User: The target is a copper(I)-binding protein from Nitrospirillum amazonense, possibly just one domain of it: MIKRSMIMVAPLWLALAGTCWAQQAPAPTVTVTDAWSRPVPNTHIPGVVYMTVTATGDNRLTGISTPVAAHAGLHQSQGSDGVMTMRAVDGIDLPAGQPVKLGPAGYHVMLMGLTQPLVVGKTFPLTLDLAKDGPVTVTVTVRPMGTGSPPEHDHHQH

The starting design is a 65-residue minibinder: EELLVVRFRSERFDVEVTYPASALEADALTVGPSLLLYAEMNPEIEEEVFDYPPGIRVRIRRIHR

Predicted starting complex, target first:
Amino acid sequence: MIKRSMIMVAPLWLALAGTCWAQQAPAPTVTVTDAWSRPVPNTHIPGVVYMTVTATGDNRLTGISTPVAAHAGLHQSQGSDGVMTMRAVDGIDLPAGQPVKLGPAGYHVMLMGLTQPLVVGKTFPLTLDLAKDGPVTVTVTVRPMGTGSPPEHDHHQH
Amino acid sequence: EELLVVRFRSERFDVEVTYPASALEADALTVGPSLLLYAEMNPEIEEEVFDYPPGIRVRIRRIHR
């Protein structure tokens, strides 16, 4: 009668793979939506950028840069009696949780000394400098005239 | 076709944008900032007339005191 050998050797080689601490990316503190521009036929005409900016906490947009322009700046339009006027501003306040819409009748971005004409469908990076956070880079799209359900603007009135 | 006009003004320049009634007024408004800044960057302008974008007529005119 051969007695059974109990083999109690189970070396659990659970290699503890060193946990790679995947640091969660912090939640965005500034979100940009709907960043767009219009066609500009030559580099002598400044470009314009419109967007909506929302900050989770009180912040300030203090500067703009892009590789497609020599200079970029913040401006404000205001209208009275069917006439629009415009001035440069040092920054734009971003109240916590409030979407700030940049548009032709309010705040907007101006692009001076364009390196190339802006053509429909072109995209380019735009960097926002913020008072309370690191810079945020977004993609701007050049939109055709007549957004929505546009009539063709290629009318030859002869 | 009916033509409509929107104006942009600084101390030195009047920018008149003429567009067909079939175009969106919003399109004419969206190019105004570019046109006014263009005028201010070119202070020698007395008067310029051109199409920009296609189908929209621009007149830039210096304001005299």

How does it sit on the target?

Reply: All structures and binding effects here are computed, not measured. The binder's first helix supplies most of the interface. Its D27 forms a salt bridge with target R38, T30 lies against Y50, S34 hydrogen-bonds to the backbone of P46, and P33 and L37 cover a patch including M86, M110 and M112. On the binder's first strand, R9 pairs backbone to backbone with target M84, while on the third, P53 touches target M145.

User: Does the binder's L37I mutant bind more tightly than the starting design?

Reply: No, predicted binding is far weaker. L37 rests on target P46, M110 and M112, whereas the mutant finds no reliable pose. Isoleucine branches closer to the backbone, which may crowd this site or strain the helix. Leucine stays.

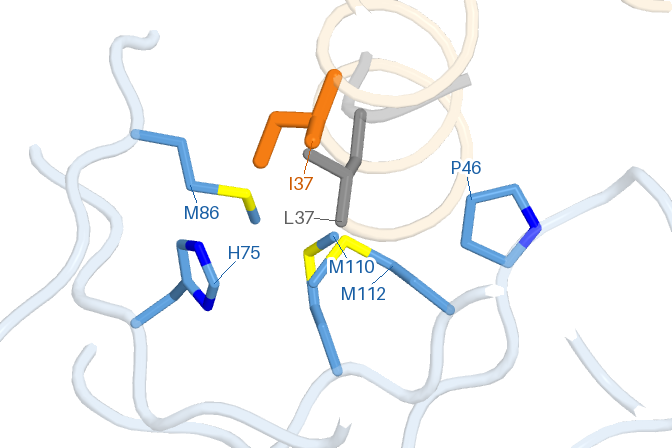
L37I beside target P46, M110 and M112, with the old side chain gray, the new one orange and target residues blue. Dashes in these pictures mark polar contacts in a single prediction; some don't hold up in repeat predictions, and the text doesn't count them.

User: Does P54L reduce binding?

Reply: No, it is predicted to increase it, and this mutant becomes the parent. P54, in a binder loop, has no lasting target contact, but leucine reaches M145. The pose also shifts: binder L24 gains target T147, and binder T30 leaves W36 to pack against R38 and V48, giving up its hydrogen bond to R38 and its backbone bond to Y50. The gain could come from the new contact or from freeing the loop of proline.

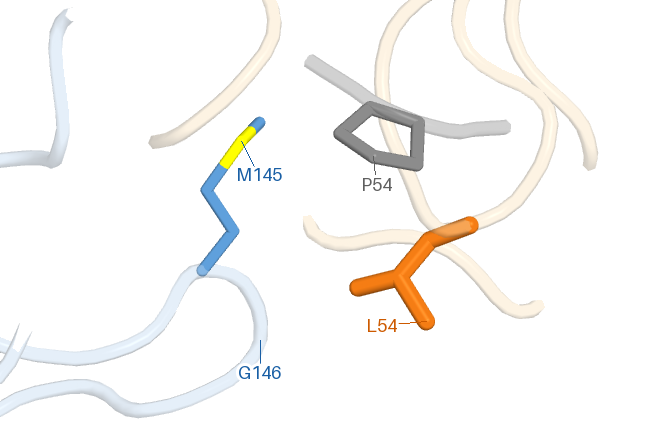
P54L near target M145 and G146, with the old binder laid onto the new pose.

User: After T30D, how well does the binder bind?

Reply: Probably far less well than the parent. T30 nestles among target R38, V48 and Y50 and hydrogen-bonds to the tyrosine. With aspartate, no convincing pose emerges. Burying a charge beside V48 and Y50 likely costs more than the nearby arginine can repay.

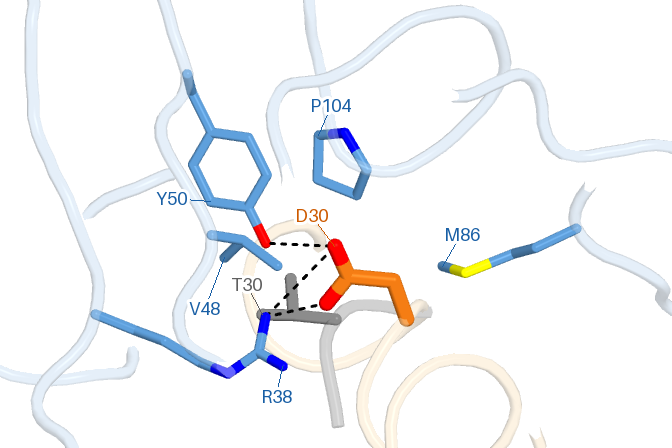
T30D among target R38, V48 and Y50.

User: Does S34F damage the interface?

Reply: Yes, binding likely suffers badly. The small serine hydrogen-bonds to the backbone of target P46, while the mutant has no dependable placement. Phenylalanine lacks the hydroxyl and is probably too bulky so close to the target's main chain.

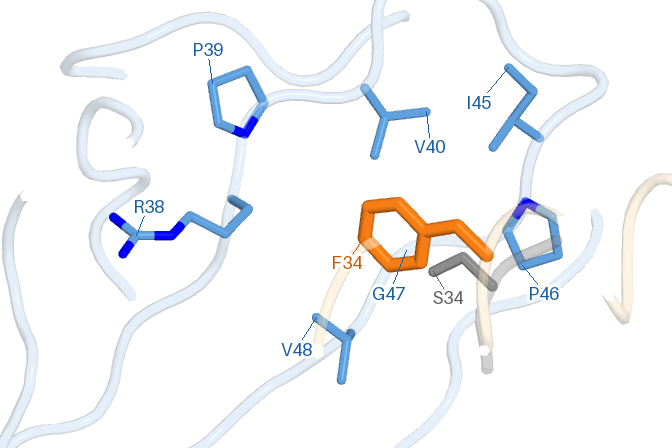
S34F beside target I45, P46, G47 and V48.

User: Is P33A favourable or unfavourable for binding?

Reply: Favourable, by prediction, so it joins P54L in the parent. Proline packs against target M86, whereas alanine only grazes M86, H108 and M110. Binder L29 also picks up target A105. Since proline disrupts backbone hydrogen bonding within a helix, replacing it may let the helix seat better.

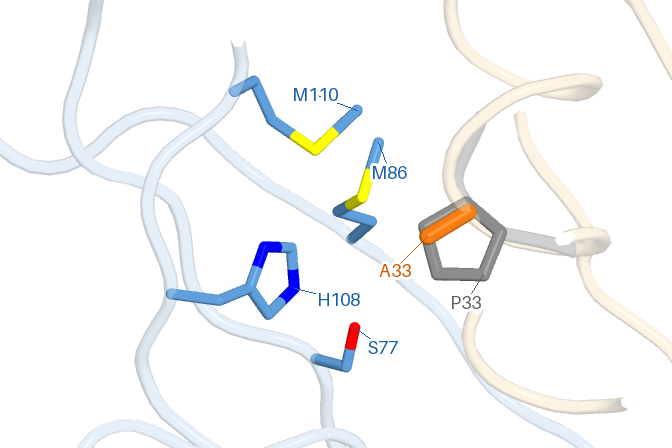
P33A near target M86, H108 and M110.

User: What happens to binding when the binder carries L29D?

Reply: It probably deteriorates, so leucine stays. L29 covers target M84, P104 and A105, but aspartate keeps only P104. A short, charged side chain seems a poor match for this nonpolar patch.

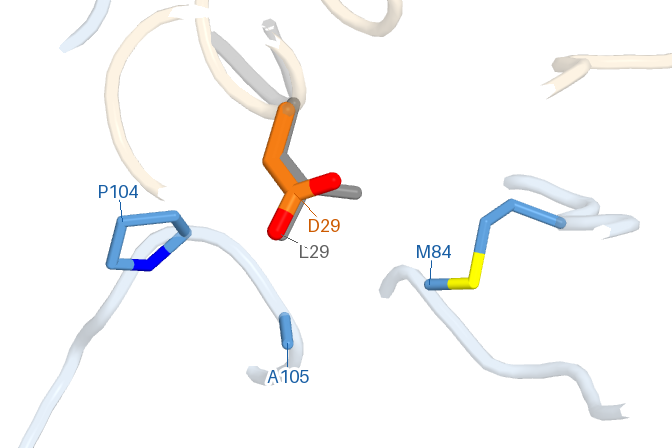
L29D facing target M84, P104 and A105.

User: Does L29I bind more tightly than the parent?

Reply: No, predicted binding is essentially unchanged, and the parent stands. Isoleucine holds target P104 and A105 but loses M84, and binder T30 stops packing against R38. Alongside the aspartate result, this suggests that nonpolar character matters more here than exact shape.

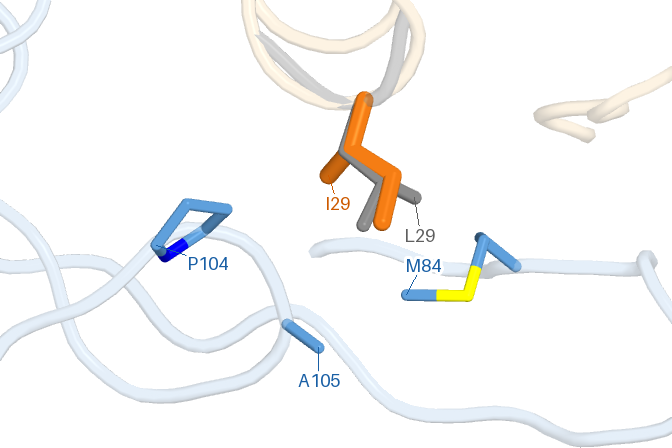
L29I facing target M84, P104 and A105.

User: Does L54F reduce binding?

Reply: No, binding is expected to hold. Phenylalanine keeps leucine's contact with target M145 and adds G146, with no evident benefit, so leucine remains.

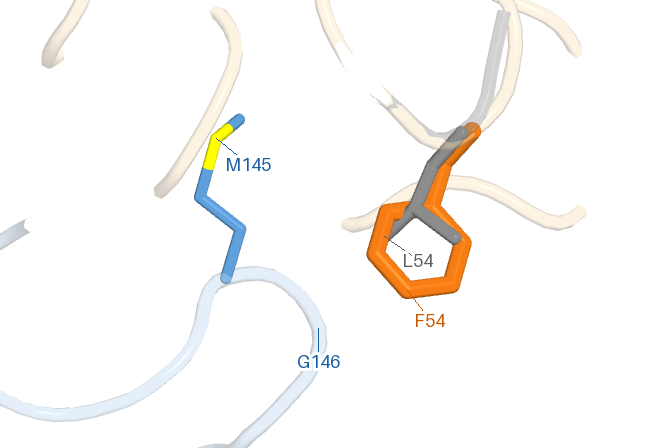
L54F beside target M145 and G146.

User: How well does the binder bind after P53K?

Reply: Probably about as well as before. Proline lies against target M145 and lysine merely brushes it, so close packing here looks dispensable. The parent keeps P53.

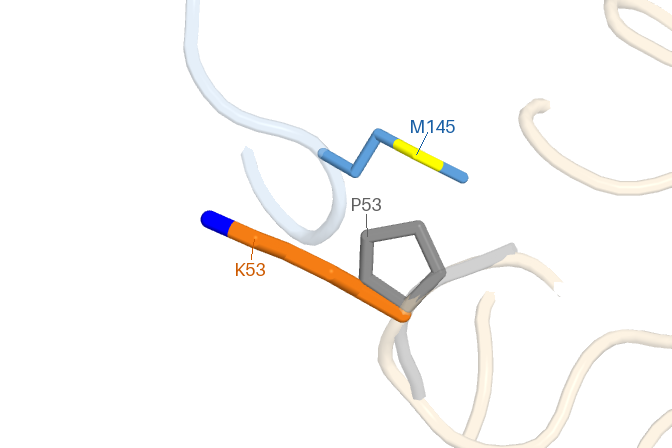
P53K next to target M145.

User: Can you tell me whether A33S harms the interface?

Reply: Binding likely holds. Like alanine, serine skims target M86, H108 and M110, and it lightly touches S77 too. Either small residue seems to suit this spot, and alanine is retained.

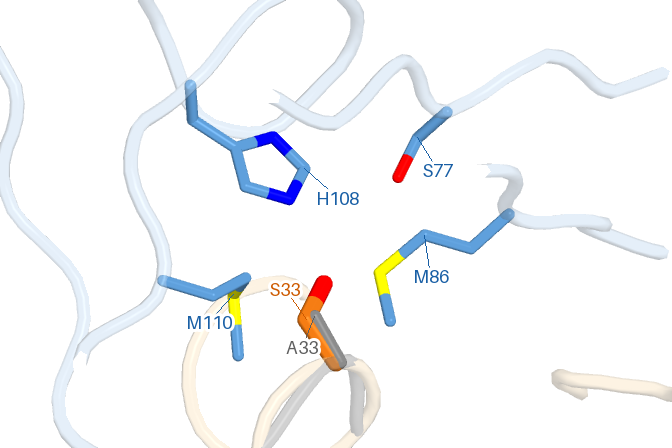
A33S near target S77, M86, H108 and M110.

User: Is L37A favourable or unfavourable?

Reply: Neither; it looks neutral in the predictions, and L37 stays. Alanine keeps target P46 but loses M110 and M112, while binder Y38 gains P46. Those methionine contacts therefore appear optional, and the isoleucine result more likely reflects its branched shape than lost packing.

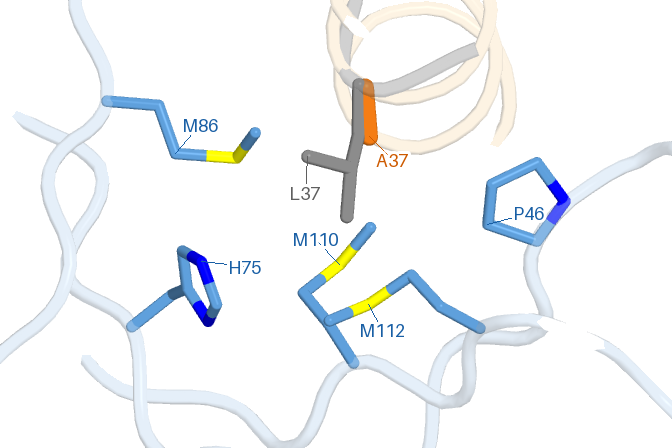
L37A beside target P46, M110 and M112.

User: What happens to binding with L54A?

Reply: It probably stays level, so the parent is unchanged. Alanine gives up target M145 and makes no persistent contact. With alanine, leucine and phenylalanine ranking alike, the earlier predicted gain probably owes more to removing proline than to touching M145.

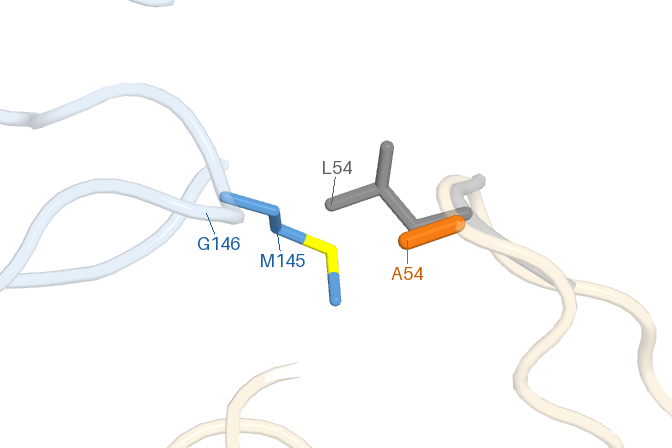
L54A near target M145 and G146.

User: Does the A26L mutant bind more tightly?

Reply: No, computed binding is about the same. Alanine touches target P104, and leucine adds W36, but binder L29 loses A105. The changes may offset each other, and A26 is kept.

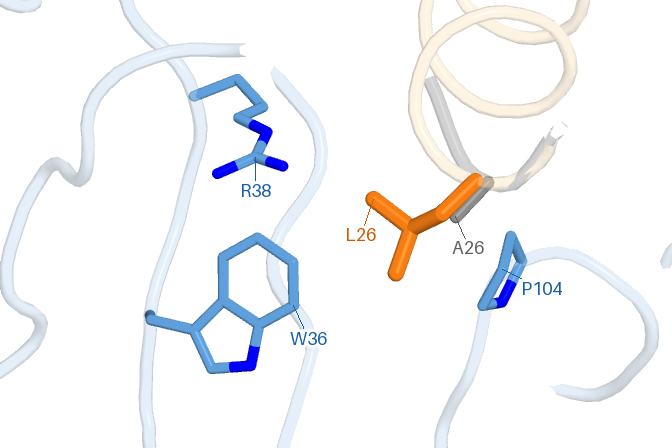
A26L near target W36, R38 and P104.

User: Does V5P reduce binding?

Reply: No, predicted binding holds. Neither residue has a lasting target contact from this position on the binder's first strand. Valine stays, and since proline often disrupts strands, this is no assurance about folding.

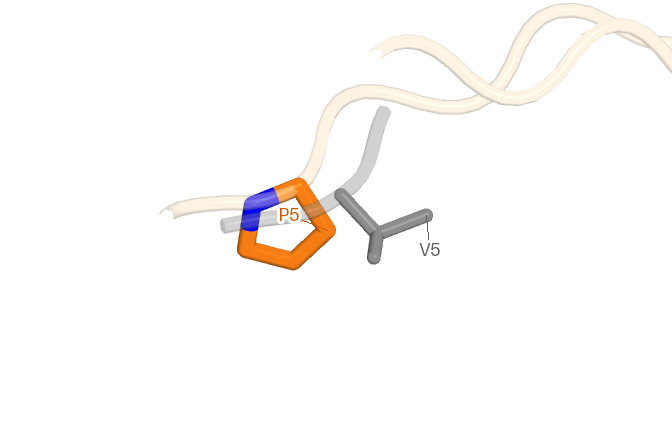
V5P, with no target residue close enough to be drawn.

User: And how well does it bind after V5M?

Reply: Probably as well as the parent. Even the longer methionine makes no regular contact with the target, so there is no reason to replace valine.

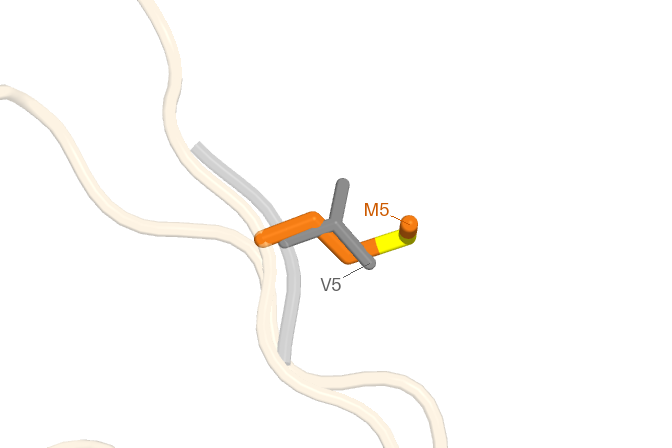
V5M, with no target residue near enough to show.

User: Would L36K damage the interface?

Reply: No, binding likely holds. Leucine hardly reaches target M86, while lysine packs against it and hydrogen-bonds to its backbone. The contacts don't explain why this brings no gain, and the parent keeps leucine.

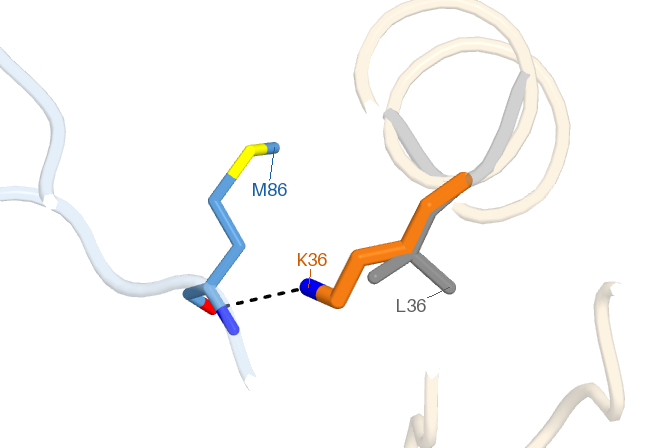
L36K beside target M86.

User: State whether Y52F is favourable or unfavourable.

Reply: Neither; it is predicted to be neutral. Tyrosine packs against target M145, phenylalanine only grazes it, and binder Y38 loses target I45. The hydroxyl appears unnecessary, but the substitution is not carried forward.

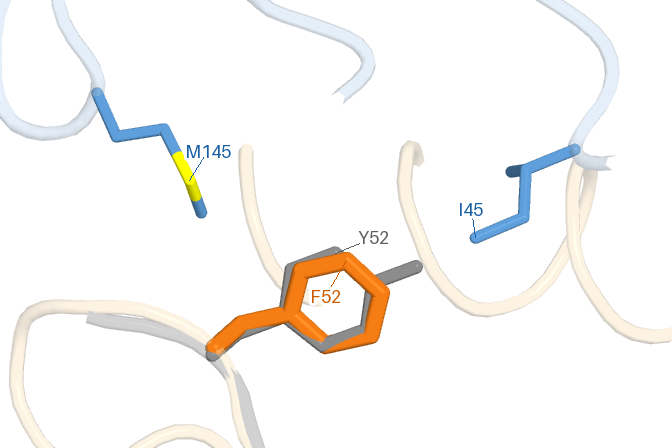
Y52F near target I45 and M145.

User: Which design is best overall?

Reply: The P33A+P54L mutant, which is predicted to bind far better than the start and has a confidently modelled interface: EELLVVRFRSERFDVEVTYPASALEADALTVGASLLLYAEMNPEIEEEVFDYPLGIRVRIRRIHR

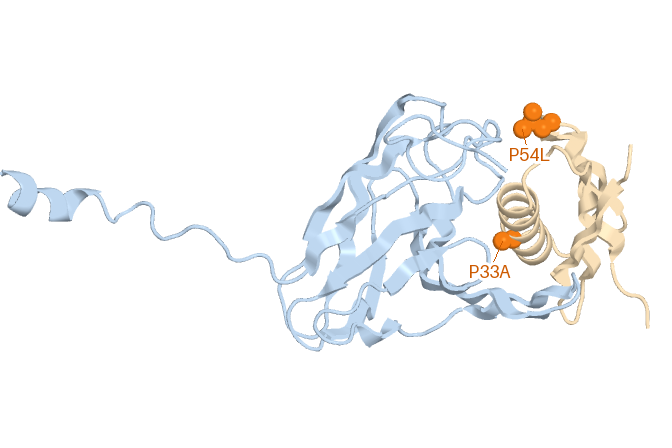
The final complex, with the target pale blue, the binder pale orange and the substituted side chains at 33 and 54 as orange spheres.

User: What does this target want from a binder?

Reply: The predictions favour a helix with closely fitting side chains at its centre. Binder position 30 suits a small, uncharged residue such as threonine against target V48 and Y50, and 34 suits serine, bonded to the P46 backbone. Position 29 wants a nonpolar residue over target P104 and A105, 33 takes alanine or serine, and 37 accepts leucine or alanine.

Around that centre, the final model has binder D27 paired with target R38, binder Y38 on H44 and I45, and the first strand bonded to the backbone of G82 and M84, though no substitution tests these directly. Extra contacts from binder positions 26, 36 and 54 bring no predicted benefit by themselves.

The predictions argue against aspartate at binder 29 or 30, a bulky ring at 34, isoleucine at 37, and proline at 33 or 54.